# Design review: a minibinder for a phosphate ABC transporter substrate-binding protein

The target is a phosphate ABC transporter substrate-binding protein from Pseudomonadota: MPVRRLLLLCLISWLLVQPAAEVRAELVVVVNARCGVAAMTRNEVVNLFFGRTRQFFNGVEAQPVDMLDSHPDRARFYNALLGKDLSEINAYWSRQVFSGRMQPPTKLGSPEEVLKWVVSHPGGIGFVELSKADARVRVVYELAP

The starting design is a 63-residue minibinder: SFLNGYEFTADEFEDLADFALESGDEVLIQTFIEVMQEYLKKYGDDERLQEIYRDFLRRYAEQ

Co-folded model of the target and the binder:
């Protein structure tokens, strides 16, 4: 076998062993399909999840849910939304609770629990990977991967 | 009582100490003292909570 063909086979093998780039699934904010909200701005999403506003723009009371700290979607969501880590988010909520202003949203353990909450609450709003969303909910905001 | 069942971590107490002291709000300072005393009653030998509280009291006395 000529040395050039052997070198080409080695180069092809090396290219095939390259580590795959990390692919991040897109996170989306979803609402109850019947709440009458088709889209939200980043600021509207932030204000609802941080308890600064209590209603969608159409006057429907929002019922947000969060994820458990142990679920990787929580850290991804707040990093993509605000560039903040979970210690910063938890400090915000600890200050709200401590000062008697607000309680944090309920935390759920899985995307299916989030979807069930959103479906069962007229103002339900949560976040899941796009691949987990289905016809039961409406996607209103997309977070960059 | 704990605030509606919310359980603060040691990291959160460290942040709340700074928040209360920097506010100058005596209600928040007193709330920190009361909540921390409840935690130290329940978790009495937690060295980190003790240090956070000692440092808070020293800093408050320096104001």
């Amino acid at each position: 076998m000529p040395v050039r063909r052997l070198l080409l086979l080695c180069l092809i093998s090396w290219l095939l062993v390259q580590p795959a780039a990390e692919v991040r699934a897109e996170l989306v904010v979803v609402v109850n399909a019947r709440c009458g909200v088709a889209a939200m701005t980043r600021n509207e999403v932030v204000n609802l999840f941080f308890g600064r506003t209590r209603q969608f723009f159409n006057g429907v009371e929002a019922q947000p849910v969060d994820m458990l700290d142990s679920h990787p979607d929580r850290a991804r969501f707040y990093n993509a939304l605000l560039g903040k880590d979970l210690s910063e988010i938890n400090a915000y909520w600890s200050r709200q609770v401590f000062s008697g202003r607000m309680q944090p949203p309920t935390k759920l353990g899985s995307p299916e629990e989030v979807l069930k909450w959103v479906v069962s609450h007229p103002g339900g709003i949560g976040f899941v990977e796009l691949s987990k969303a289905d016809a039961r909910v409406r996607v209103v905001y997309e977070l960059a991967p | 009582s704990f605030l509606n069942g919310y359980e603060f971590t040691a990291d959160e107490f460290e942040d709340l100490a700074d928040f209360a002291l920097e506010s100058g709000d005596e209600v928040l300072i007193q709330t920190f003292i009361e909540v921390m005393q409840e935690y130290l009653k329940k978790y009495g030998d937690d060295e980190r909570l003790q240090e956070i509280y000692r440092d808070f009291l020293r800093r408050y006395a320096e104001q």

The site is a helical stretch of the target, Asn90 to Ser99, and the following loop, which includes Gly100 and Pro104. The binder meets it with an N-terminal loop (Leu3, Tyr6, Phe8), helix 1 (Glu12, Asp15, Leu16, Phe19) and helix 2 (Leu28, Thr31, Phe32).

Every structure and binding effect described here is computed rather than measured. Each step makes one binder mutation in the reference, the best design up to that point.

## 1. Y6A

The binder's loop residue Tyr6 lies against target Ser94, Val97 and Pro104. Cutting it back to alanine is predicted to destabilize the complex. No reliable pose emerges, perhaps because a methyl group cannot span the surface the ring covered.

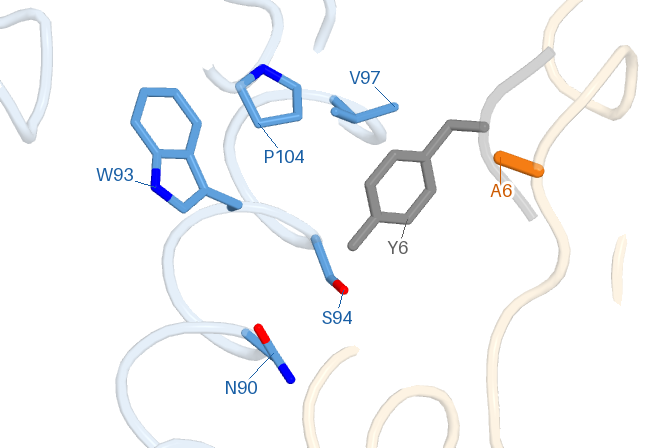
Y6A beside target Ser94, Val97 and Pro104, with the old side chain gray, the new one orange and target residues blue. Dashes in these pictures mark polar contacts in a single prediction; the discussion ignores those that don't recur across predictions.

## 2. Y6V

Valine now replaces the same tyrosine over target Ser94, Val97 and Pro104. The variant ranks lower, again with an uncertain placement. Valine is hydrophobic but short and branched, so the position probably needs reach or a flat face.

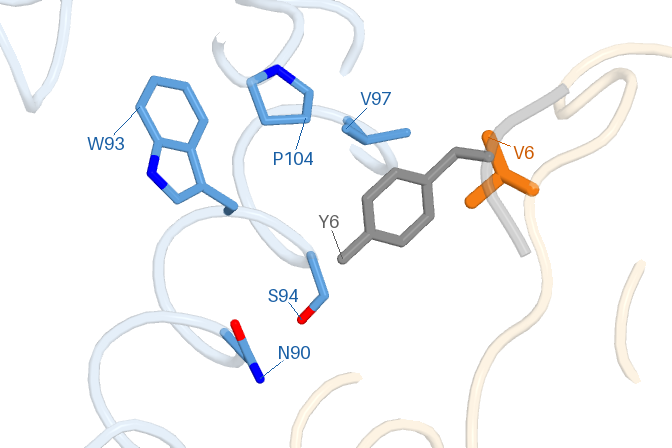
Y6V with target Ser94, Val97 and Pro104.

## 3. D15E

Asp15, in binder helix 1, forms a salt bridge with target Arg95. With glutamate here, the design is less likely to bind, by the model, and has no dependable pose. The charge is unchanged, which suggests that the extra methylene positions the carboxylate poorly.

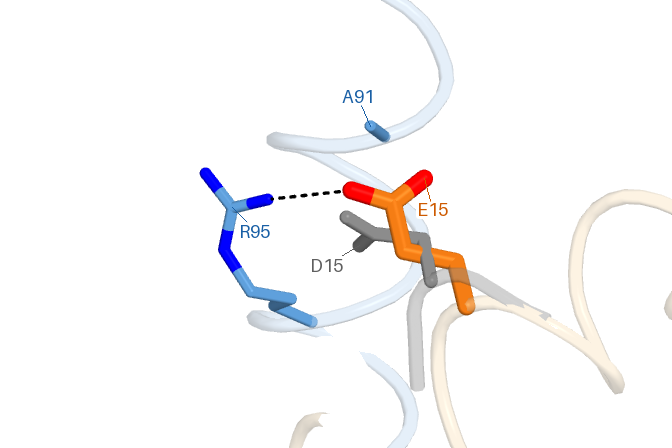
D15E with target Ala91 and Arg95.

## 4. F32M

Methionine takes the place of Phe32, a helix 2 residue touching target Phe98. The two designs rank about level, and the reference keeps phenylalanine. Met32 still meets Phe98, so a flexible nonpolar chain apparently serves about as well as a ring.

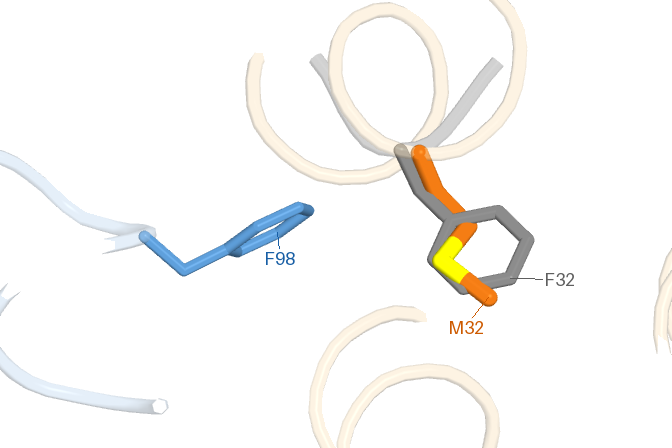
F32M with target Phe98.

## 5. L3F

Leu3, in the binder's loop, rests on target Val97 and Phe98. Phenylalanine here is predicted to stabilize the complex, and the variant becomes the reference.

Phe3 keeps both partners, and its broader face plausibly covers them better. Nearby, binder Phe8 gains contact with Val97 while Tyr6 loses Ser94, so some of the benefit may come from the loop resettling.

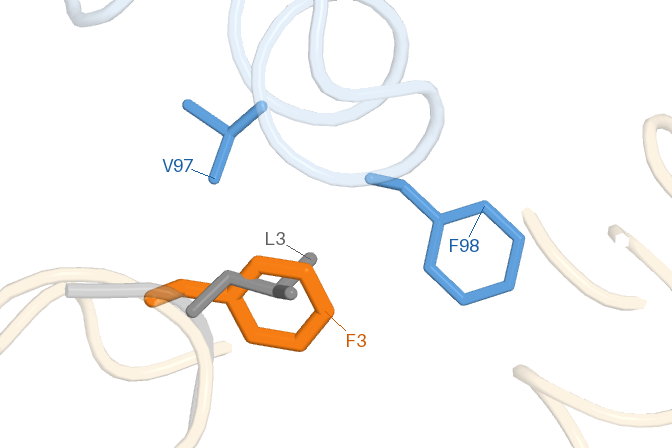
L3F with target Val97 and Phe98.

## 6. T31R

Thr31, on binder helix 2, touches target Phe98 and is mutated to arginine. The result is superior by the score and is carried forward.

Arg31 keeps that contact and adds a hydrogen bond to the Phe98 backbone, although binder Leu28 loses touch with target Ser99. Arginine likely suits this helix end because its aliphatic stem can lie against the target while its tip reaches an exposed carbonyl.

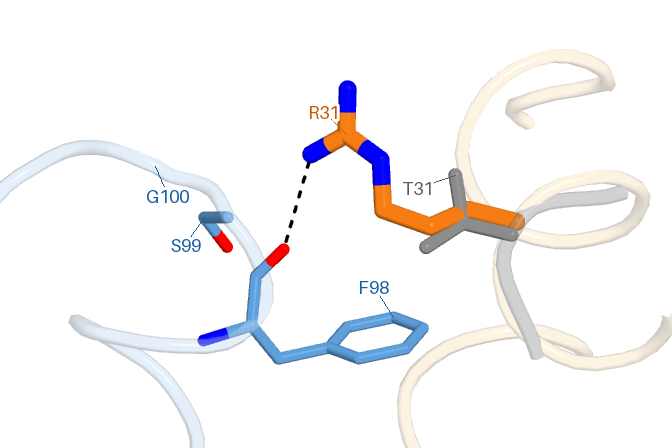
T31R with target Phe98, Ser99 and Gly100.

## 7. R31V

Valine replaces the new Arg31, which both touches target Phe98 and bonds to its backbone. This design ranks lower than the reference. Val31 still meets Phe98, but its side chain has no donor, and the missing hydrogen bond is a likely cost.

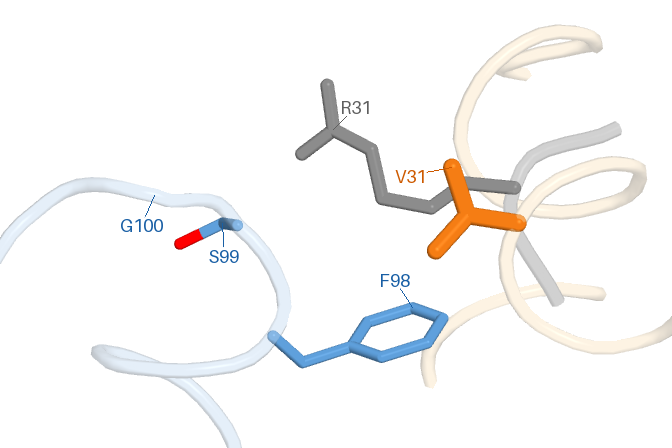
R31V with target Phe98, Ser99 and Gly100.

## 8. I29M

Ile29, in binder helix 2, has no persistent contact with the target. Changing it to methionine makes the design more likely to bind, by the model, and Met29 joins the reference. It has no lasting target contact either, so the interface does not explain the gain. An effect on the binder's own fold is possible.

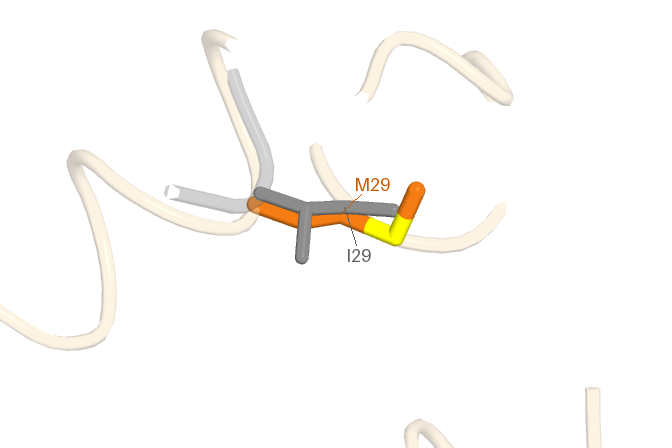
I29M, with no target residue near enough to draw.

## 9. Y6E

Binder Tyr6, now touching target Val97 and Pro104, becomes glutamate. The mutation is predicted to destabilize the complex severely, and the binder finds no convincing pose. A carboxylate is presumably costly to strip of water against these nonpolar side chains.

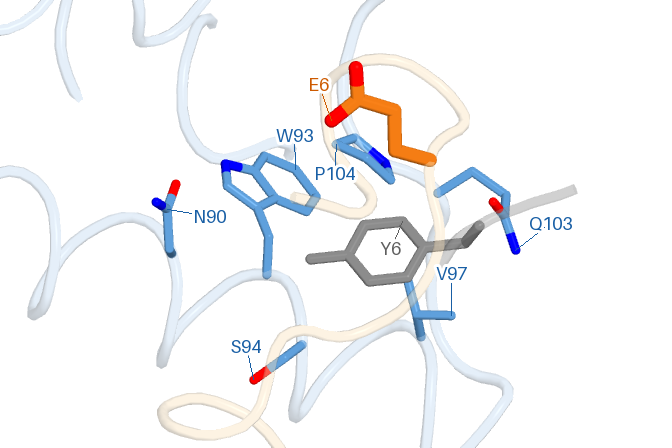
Y6E, laid onto the earlier design's pose, with target Ser94, Val97 and Pro104.

## 10. R31F

Phenylalanine is tried in place of binder Arg31, the hydrogen-bond partner of the target's Phe98 backbone. It is far inferior by the score. The ring touches Phe98, but the bond is gone, and rigid bulk may also fit this spot badly.

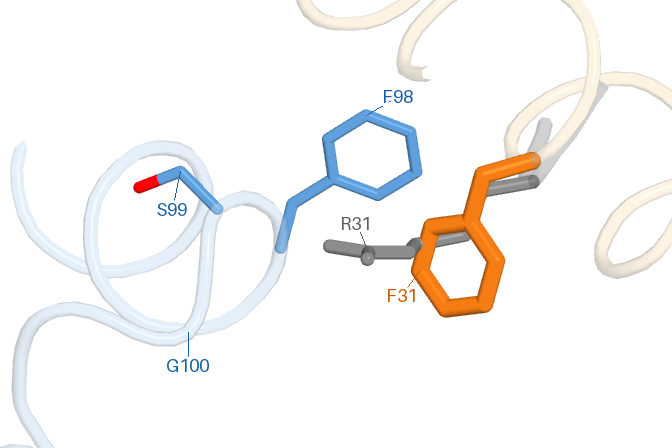
R31F with target Phe98, Ser99 and Gly100.

## 11. F8W

In the reference, loop residue Phe8 contacts target Ser94, Val97 and Phe98. Enlarging it to tryptophan leaves the design much less likely to bind, by the model. Without a trustworthy pose the cause is uncertain, but the indole may be too large for the space.

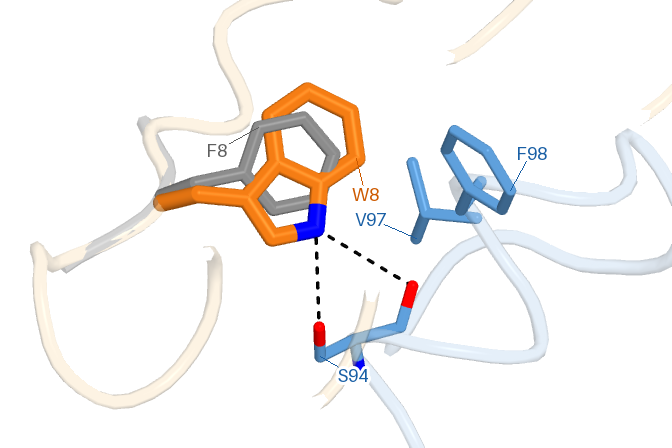
F8W with target Ser94, Val97 and Phe98.

## 12. Y6N

Asparagine replaces binder Tyr6 against target Val97 and Pro104. The variant ranks far lower and cannot be placed reliably. Since a neutral amide also fares poorly, glutamate's charge is probably not the whole problem: every replacement so far removes the broad ring.

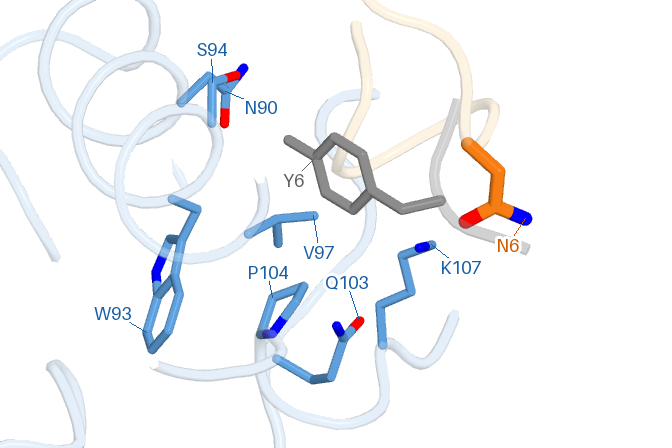
Y6N with target Ser94, Val97 and Pro104.

## 13. R31K

Binder Arg31, touching and hydrogen bonded to target Phe98, is exchanged for lysine. The design is inferior by the score. Lys31 retains both interactions, so the contacts alone do not account for the drop. Arginine's longer reach and planar guanidinium, with its several donors, may offer better geometry.

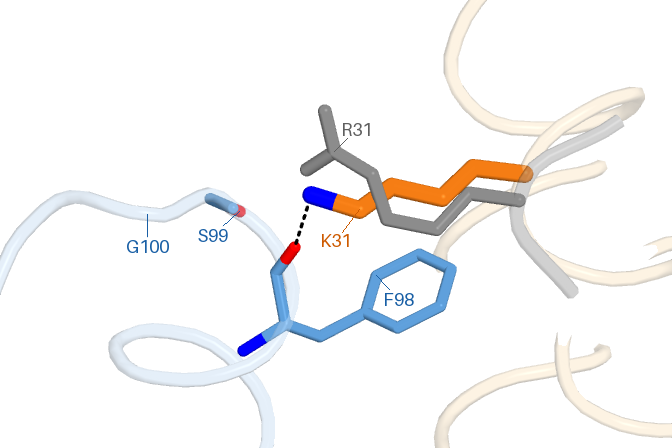
R31K with target Phe98, Ser99 and Gly100.

## 14. F3Q

Phe3 covers target Val97 and Phe98 from the binder's loop. Substituting glutamine is predicted to destabilize the complex. Gln3 keeps Val97 but loses Phe98. Together with the leucine result, this suggests that the position rewards a large nonpolar surface.

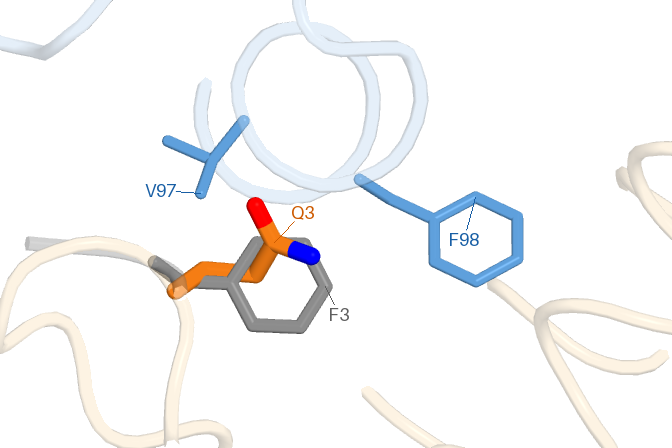
F3Q with target Val97 and Phe98.

## 15. R31T

Binder Arg31, with its bond to the target's Phe98 backbone, reverts to the original threonine. The reversion ranks far lower. Thr31 touches Phe98, and binder Leu28 regains target Ser99, but the hydrogen bond disappears, probably because threonine is too short. The contacts leave unclear why the drop exceeds that for the similarly sized valine, tested in an earlier reference.

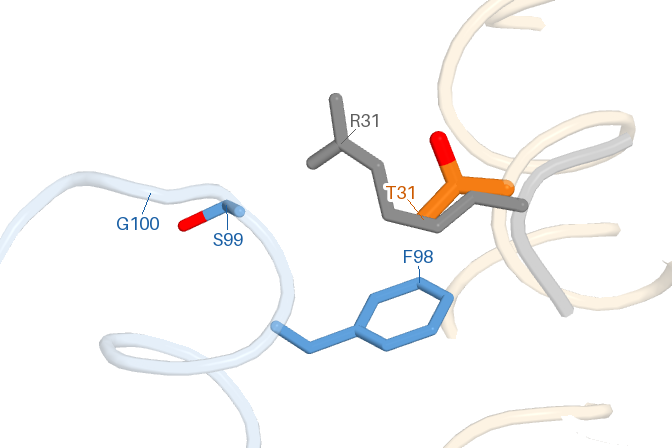
R31T with target Phe98, Ser99 and Gly100.

## 16. E34R

Glu34, on binder helix 2, makes no sustained contact with the target. Reversing its charge with arginine gives a design that is far superior by the score and becomes the reference.

Arg34 forms no sustained target contact either, so direct interactions do not explain this large gain. It might relieve repulsion within the acidic binder or alter longer-range electrostatics.

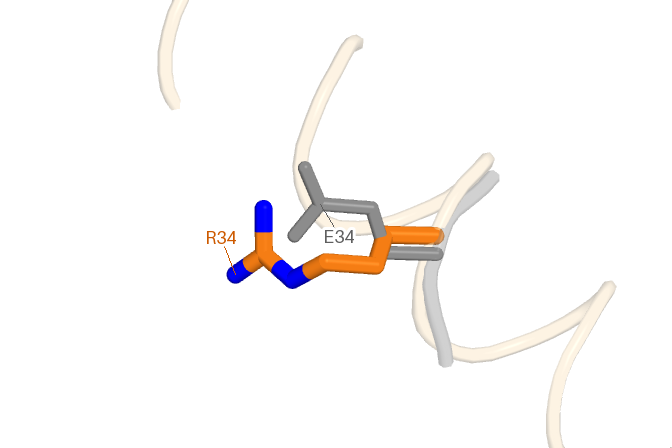
E34R, with no target residue within drawing range.

## 17. L28G

Leu28, in binder helix 2, sits against target Phe98. Glycine here is predicted to destabilize the complex substantially. Gly28 only grazes Phe98, and binder Phe19 also loses contact with it. Removing the side chain probably opens the pocket around Phe98, and glycine may loosen the helix too.

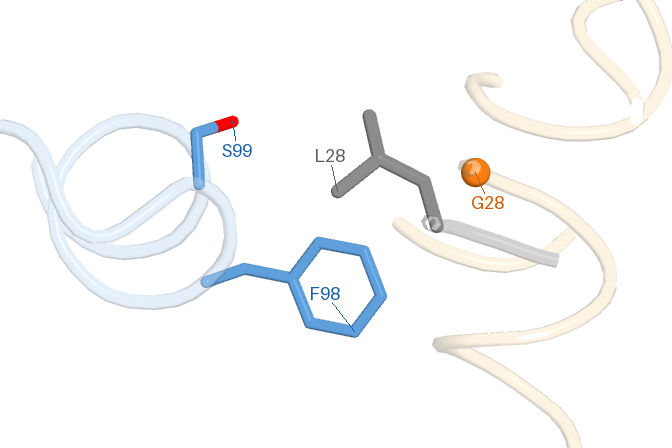
L28G with target Phe98 and Ser99.

## 18. Y6L

In the current reference, binder Tyr6 touches target Ser94, Val97 and Pro104. With leucine instead, the design is much less likely to bind, by the model. Leu6 reaches only Val97, and binder Phe19 loses target Phe98. Even a sizeable aliphatic side chain seems unable to match tyrosine's span.

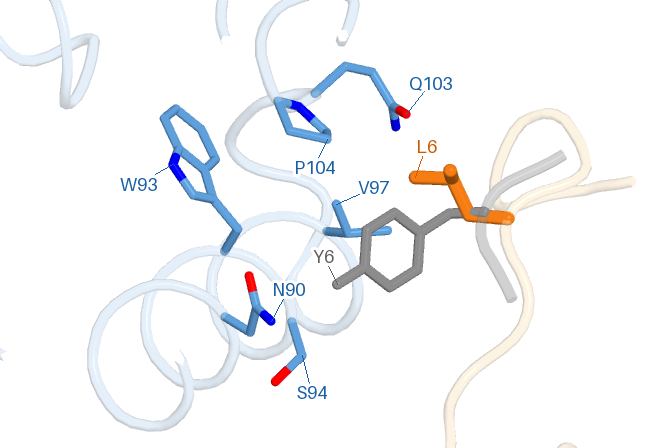
Y6L with target Ser94, Val97 and Pro104.

## The final design

The best design is the reference from step 16, carrying L3F, T31R, I29M and E34R: SFFNGYEFTADEFEDLADFALESGDEVLMQRFIRVMQEYLKKYGDDERLQEIYRDFLRRYAEQ

It ranks far higher than the start, and its interface is predicted with confidence. At the edge of the site, binder Phe2 also touches target Gly100.

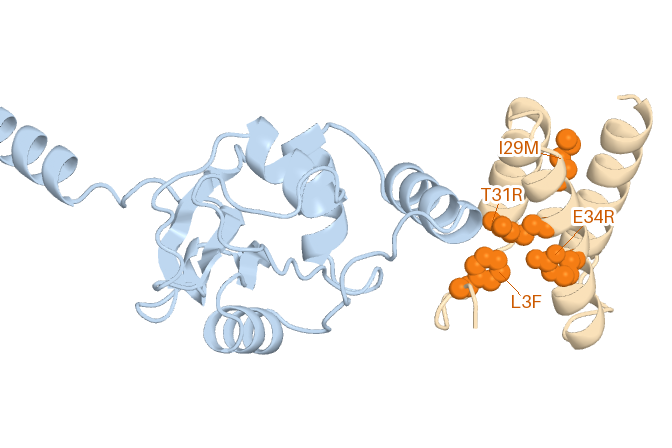
The whole final complex, with the target pale blue, the binder pale orange and side chains that differ from the start as orange spheres.

## What this target wants

The predictions favor a nonpolar pocket around target Phe98, built from binder Phe3, Phe8, Leu16, Phe19, Leu28 and Phe32. Position 3 does best with phenylalanine, position 28 prefers leucine to glycine, and position 32 tolerates methionine. Beside this pocket, they favor Tyr6 spanning target Ser94, Val97 and Pro104, although no other aromatic residue is tested there.

Two polar interactions complete the modelled interface: binder Asp15 pairs with target Arg95, and binder Arg31 bonds to the Phe98 backbone. Even the conservative replacements, glutamate and lysine respectively, rank lower. Met29 and especially Arg34 are also favored, for reasons the contacts do not reveal.

The predictions argue against small, aliphatic or nonaromatic polar residues at position 6, glutamine at 3, tryptophan at 8, glycine at 28, and side chains at 31 that cannot bond to the target's backbone.